Engineer: The target is the nucleoid-associated protein EspR: MSTTFAARLNRLFDTVYPPGRGPHTSAEVIAALKAEGITMSAPYLSQLRSGNRTNPSGATMAALANFFRIKAAYFTDDEYYEKLDKELQWLCTMRDDGVRRIAQRAHGLPSAAQQKVLDRIDELRRAEGIDA

The starting nanobody, numbered sequentially, is: QVQLVESGGGLVQPRGSLRLSCAASGFTIDGNPISWYRQAPGKEREMVSTIFFLLGLENYSDSVKGRFTISRDNAKNTVYLHMNSLKPEDTAVYYCNAPNVGGGPWGQGTQVTVSS

The predicted pose of the binder on its target:
Amino acid sequence: MSTTFAARLNRLFDTVYPPGRGPHTSAEVIAALKAEGITMSAPYLSQLRSGNRTNPSGATMAALANFFRIKAAYFTDDEYYEKLDKELQWLCTMRDDGVRRIAQRAHGLPSAAQQKVLDRIDELRRAEGIDA
Amino acid sequence: QVQLVESGGGLVQPRGSLRLSCAASGFTIDGNPISWYRQAPGKEREMVSTIFFLLGLENYSDSVKGRFTISRDNAKNTVYLHMNSLKPEDTAVYYCNAPNVGGGPWGQGTQVTVSS
């Protein structure tokens, strides 16, 4: 069962962005494409991301792939998609130097101590308003 | 059978260089990120570098950035760690790992010793 174009596009937004910041916004993508002479409206990109438009042109796919610096085959070739998605999964795991260091420091703790770390993480997430 | 074999370790003097090899069999490195880790005596295993083949990215820990370079040879199904400007604190057993393949196989490691 193949993933949709919208699912693949949103995966790129969620995972492919520069170190030290968060994901690109749709506005950033539109501005970058405009700087390269490619017009894409905010409503159109919104429709692609929501799945309300499902068959973008090859030119549209190439423009989006070029922004994320990947091959357009990611959108059209299921075997290529699955290979790249494995790299995206590991990229997410390794991206955050702080998160990676926390995981490394937790390695070797007894299970009860690991639970105390998880409890503290949950407290901090609530304090930051990340989990409601 | 999925396997990783490290080689190329040895004894070097400070500021010396080595090239480590990680030869993969039973899977292709294309589309499967490969990481180098190291473990010094009495210390935890720590990440050194990762190569992402399809994304075209290389990642380095701060302790080795600018001194180590990771690369690949897809025809030999092998990943390399080029280590330059070696320091005594680089002394460790070096392992390669393919986290997205099977149970995330590890090699048996190769010893690098930098004399003080």

Analyst: Every structure and binding outcome here is computed, not measured.

Engineer: What happens with the binder swaps T50->V, L54->R and L55->K in CDR2, plus P99->Y in CDR3?

Analyst: Predicted binding is sharply reduced, and no reliable pose emerges. Originally, L54 lies against the target's Y80, K83, L84 and E87, and L55 against its L84, E87, L88 and L91. Both leucines hydrogen-bond to E87 through the backbone. Charged side chains probably suit this largely hydrophobic patch poorly, though T50 and P99, near the target's W90, also change.

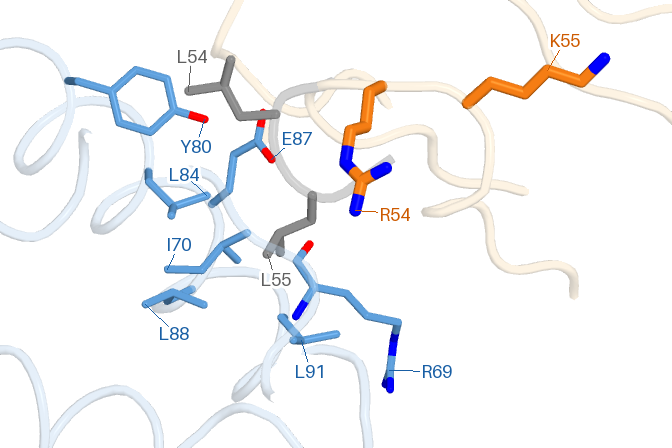
L54->R and L55->K near target Y80, L84, E87, L88 and L91, overlaid on the earlier pose, with old side chains gray, new ones orange and target residues blue. In every panel, a dashed line is a polar contact in that particular model; the text counts only contacts that most of the models share.

Engineer: How about P33->K in CDR1 with N100->Q in CDR3?

Analyst: This variant has greatly reduced predicted binding and no trustworthy placement. P33 normally rests on the target's E87 and W90, while N100 hydrogen-bonds to the backbone of target K86. Longer side chains may not fit either site.

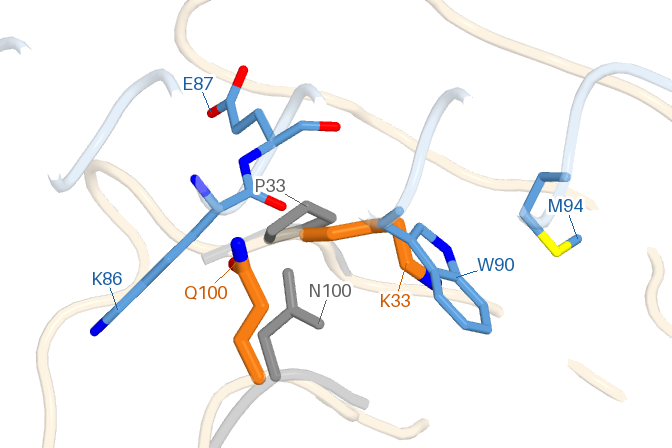
P33->K and N100->Q near target K86, E87 and W90, overlaid on the earlier pose.

Engineer: And L55->R with N100->K?

Analyst: Predicted binding is again much reduced, with the pose uncertain. Arginine brings charge to a position among the target's leucines, and the new lysine could repel target K86. Either might be responsible.

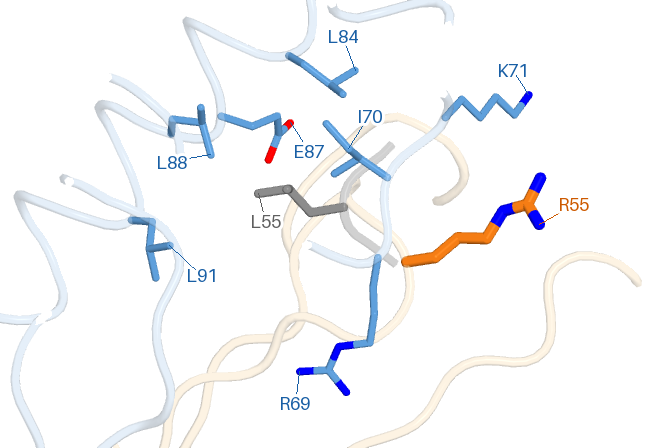
L55->R with target L84, E87, L88 and L91.

Engineer: What about G31->T and N32->L in CDR1, F53->W in CDR2, and N100->V?

Analyst: Together they reduce predicted binding, and the model finds no convincing pose. G31 and N32 only graze the target around E87, whereas F53 and N100 make hydrogen bonds. Added bulk may disturb the loops, but no single swap can be blamed.

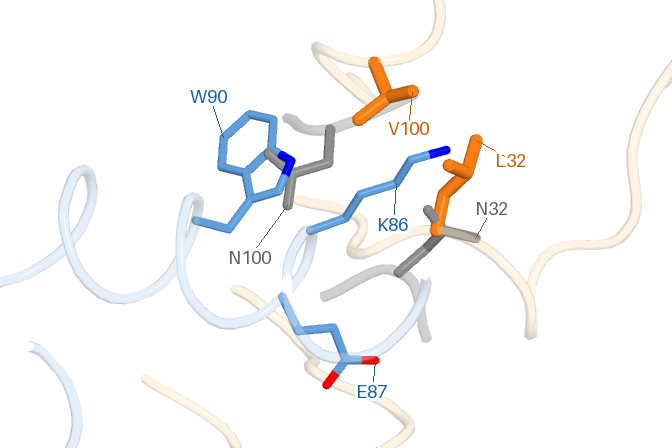
N100->V and N32->L with target K86, E87 and W90.

Engineer: Suppose CDR2 takes F53->P and E58->I.

Analyst: Predicted binding is improved, so both swaps carry forward. P53 nestles against the target's E87, replacing the backbone hydrogen bond from F53, while position 58 has no lasting contact either way. The binder's N100 gains packing on K86, and its P33 loses W90. Proline may stiffen the loop in a useful shape, though its effect is not isolated.

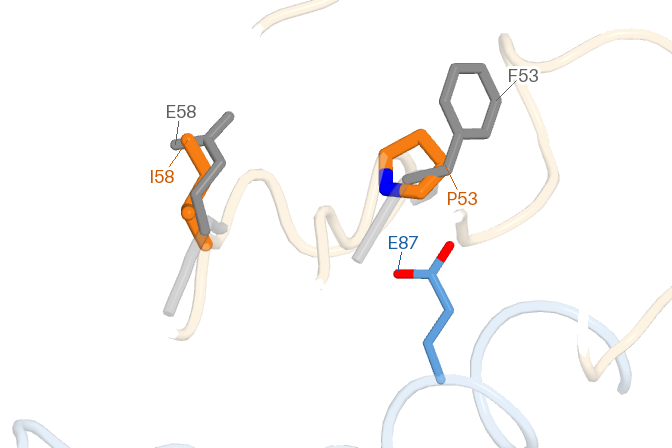
F53->P and E58->I, shown with target E87.

Engineer: On that background, what do L54->I and N100->D do?

Analyst: They leave predicted binding reduced and the pose unresolved. Isoleucine is as hydrophobic as leucine but branches nearer the backbone, which may spoil the fit between target Y80 and E87. Aspartate also adds charge where N100 now leans on target K86 and hydrogen-bonds to W90.

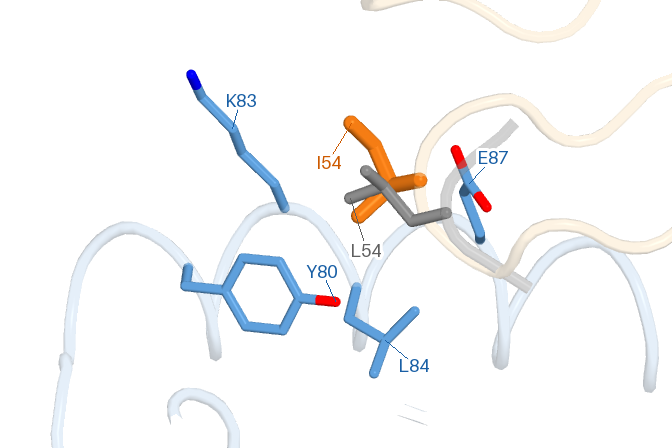
L54->I with target Y80, K83, L84 and E87.

Engineer: How does P33->H fare with N100->I?

Analyst: Predicted binding is heavily reduced, with no dependable pose. Histidine replaces the compact proline against target E87, and isoleucine's side chain cannot make asparagine's hydrogen bond to target W90. Their effects can't be separated.

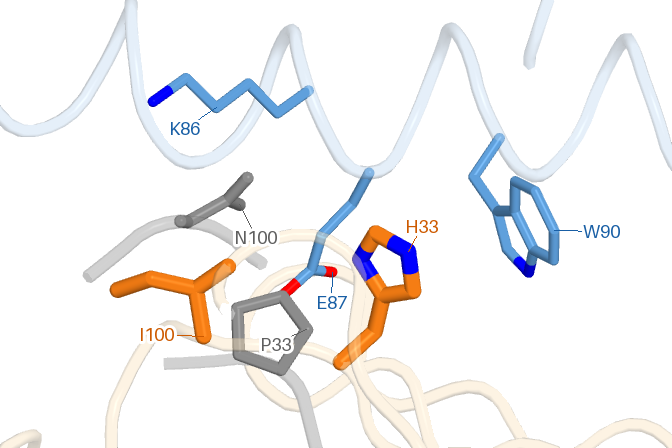
P33->H and N100->I with target K86, E87 and W90.

Engineer: Take S35->I in CDR1, with F52->W, L54->A and L55->I in CDR2.

Analyst: Predicted binding is far below that of the best design so far, and the placement is unreliable. S35 has no stable contact, but F52 spans the target's E87, W90, L91 and M94. Enlarging it while trimming L54 and reshaping L55 probably disrupts a close fit that hydrophobicity alone cannot supply.

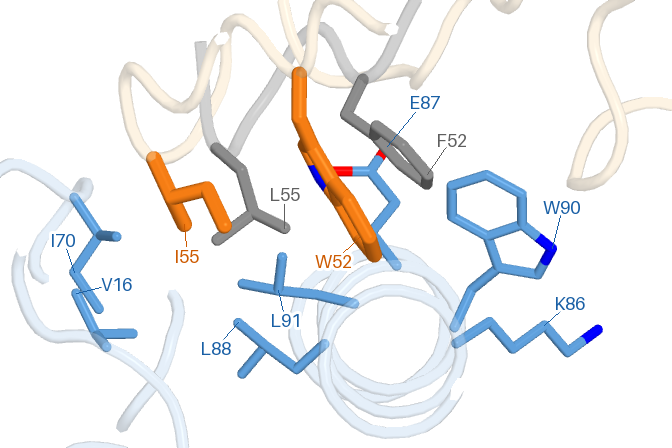
L55->I and F52->W with target E87, L88, W90 and L91.

Engineer: What comes of G31->T with L57->K in CDR2?

Analyst: The pair improves predicted binding and joins the best design so far. Where glycine only brushes the target's K83 and E87, T31 hydrogen-bonds to K83. Position 57 just skims target L91 as either residue. The new bond is a plausible contributor, although threonine's earlier appearance, among other swaps, shows it guarantees nothing.

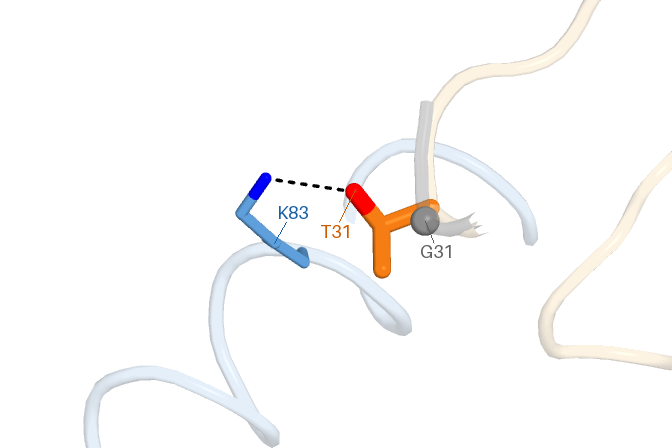
G31->T with target K83.

Engineer: And S35->W together with L54->N?

Analyst: A large reduction in predicted binding follows, with no credible pose. Tryptophan is much bulkier than S35, which only just reaches target W90. Asparagine is near leucine's size but polar, so it probably sits poorly against the target's Y80 and L84.

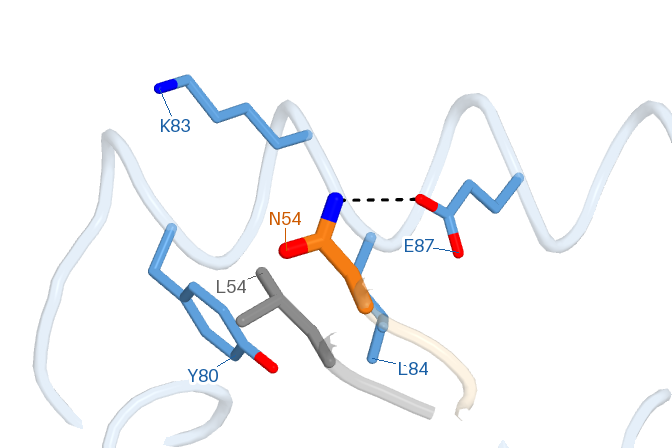
L54->N with target Y80, K83, L84 and E87.

Engineer: What about T31->G and I58->K, with N100->G and G104->N in CDR3?

Analyst: Predicted binding is reduced. The glycines give up T31's hydrogen bond to target K83 and N100's packing on target K86, and the binder's L55 slips off L91. Positions 58 and 104 make no sustained contact before or after. The loss fits a useful role for side chains at 31 and 100, without proving either.

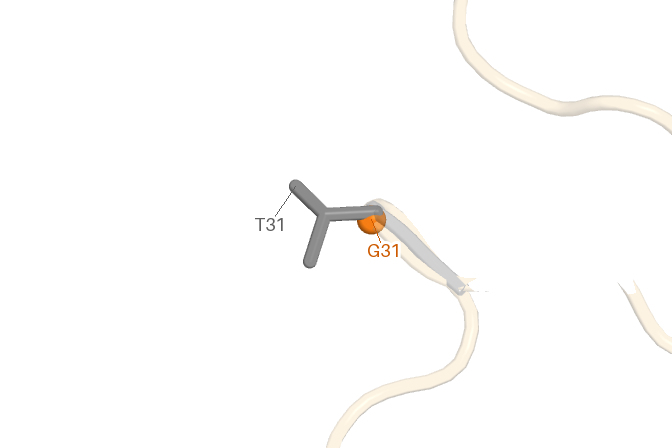
T31->G, with the old binder overlaid on the new pose and no target residue near enough to draw.

Engineer: How does I34->M in CDR1 do with N100->V?

Analyst: This variant's predicted binding is reduced. V100 fails to keep asparagine's contact with target K86, and the binder's framework residue M47 loses target M94. Position 34 has no regular contact as either residue, so any effect from it is probably indirect.

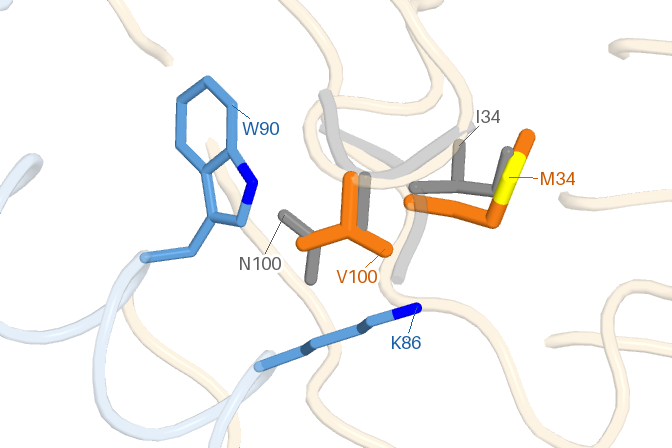
N100->V and I34->M near target K86 and W90, with the old binder overlaid on the new pose.

Engineer: Suppose S35->W is paired with L55->W.

Analyst: That reduces predicted binding. W35 gains packing on target W90. W55 keeps the backbone bond to E87 and contact with L88 and L91, but loses the target's L84, while binder M47 loses M94. The larger rings may shift the fit. Since a pose survives with W35 here, L54->N is the likelier cause of the earlier pair's steep drop.

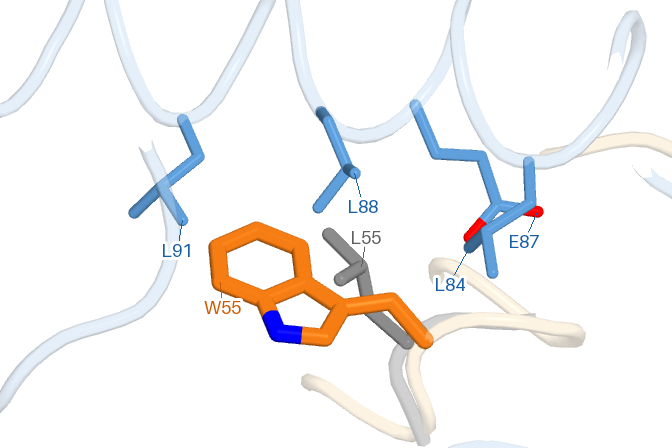
L55->W near target L84, E87, L88 and L91, with the old binder overlaid on the new pose.

Engineer: What do P33->Y and S35->V give?

Analyst: Predicted binding is essentially unchanged, and neither swap is kept. Y33 extends from the target's E87 to K86 and W90, and V35 settles against W90, but the binder's L55 loses L91. Position 33 can evidently accommodate a large ring here, yet broader contact brings no net gain.

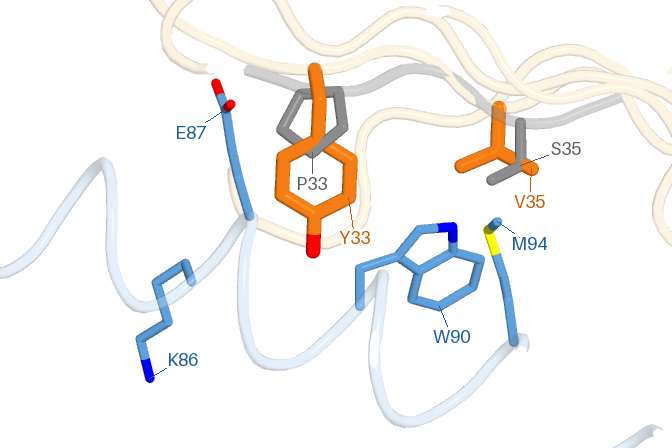
P33->Y and S35->V with target K86, E87 and W90.

Engineer: What if I34->M and N100->V come with G102->K and G104->N in CDR3?

Analyst: Now predicted binding is improved, and all four swaps are kept. V100 sits against both K86 and W90 on the target, where asparagine packs only against K86, although binder L55 loses L91. M34, K102 and N104 make no persistent contact. Because I34->M and N100->V alone are unfavorable, the difference lies in one or both glycine replacements. They may restrain CDR3 so that valine seats well, but the contacts don't establish that.

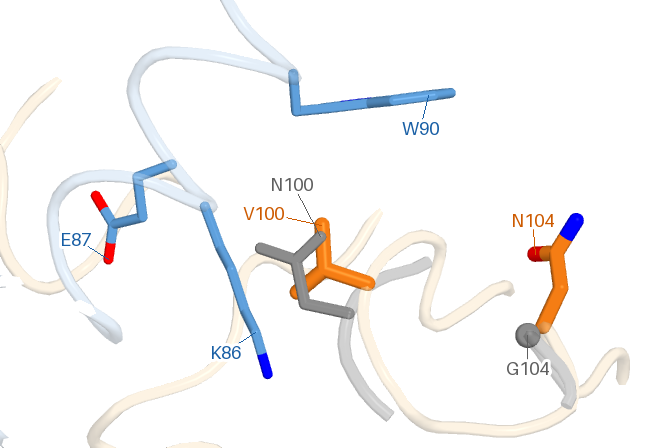
N100->V and G104->N, shown with target K86, E87 and W90.

Engineer: And T50->S with N59->H, both in CDR2?

Analyst: Improved predicted binding makes this the best design so far. S50 keeps threonine's contact with target M94, and H59 packs against that methionine, which asparagine merely grazes. The binder's P33 also regains W90. Histidine's ring may offer methionine a broader surface, though serine could share the credit.

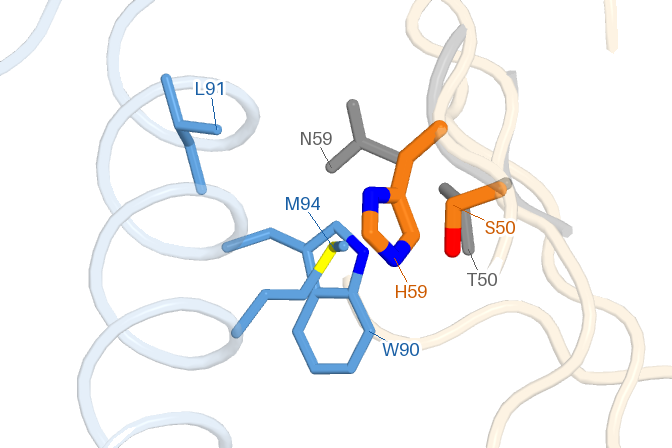
T50->S and N59->H with target W90, L91 and M94.

Engineer: Which design is best overall?

Analyst: That one, with a confidently modelled interface and greatly improved predicted binding over the start. It carries G31->T, I34->M, T50->S, F53->P, L57->K, E58->I, N59->H, N100->V, G102->K and G104->N.

Its sequence is: QVQLVESGGGLVQPRGSLRLSCAASGFTIDTNPMSWYRQAPGKEREMVSSIFPLLGKIHYSDSVKGRFTISRDNAKNTVYLHMNSLKPEDTAVYYCNAPVVKGNPWGQGTQVTVSS

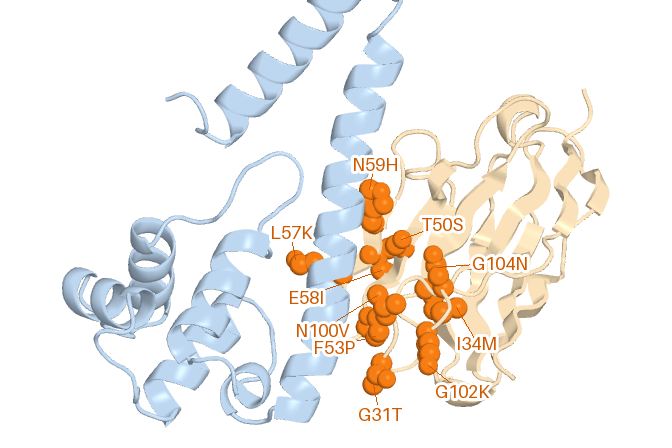
The final complex, with the target pale blue, the binder pale orange and side chains that differ from the start as orange spheres.

Engineer: So what does this target want from a binder?

Analyst: The predictions favor a close, mostly hydrophobic fit along the target's helical surface from Y80 to M94. The binder's CDR2 carries the core: phenylalanine at 52 against W90, L91 and M94, proline at 53 against E87, and leucines at 54 and 55, which cover Y80, L84 and L88 and hydrogen-bond to E87 through the backbone.

Around that core, they favor the binder's P33, M47, P99 and V100 against target W90, with S50 and H59 at target M94. V100 is favored only alongside the swaps at 102 and 104. T31 arrives with a predicted gain, though its bond to target K83 is not a steady feature of the final model.

Above all, the predictions argue against charged, polar, smaller, bulkier or differently branched replacements for the two leucines. Every variant altering either has reduced predicted binding, although each carries other swaps too. Extra bulk against W90 is not enough by itself, and residues that never touch the target can still matter.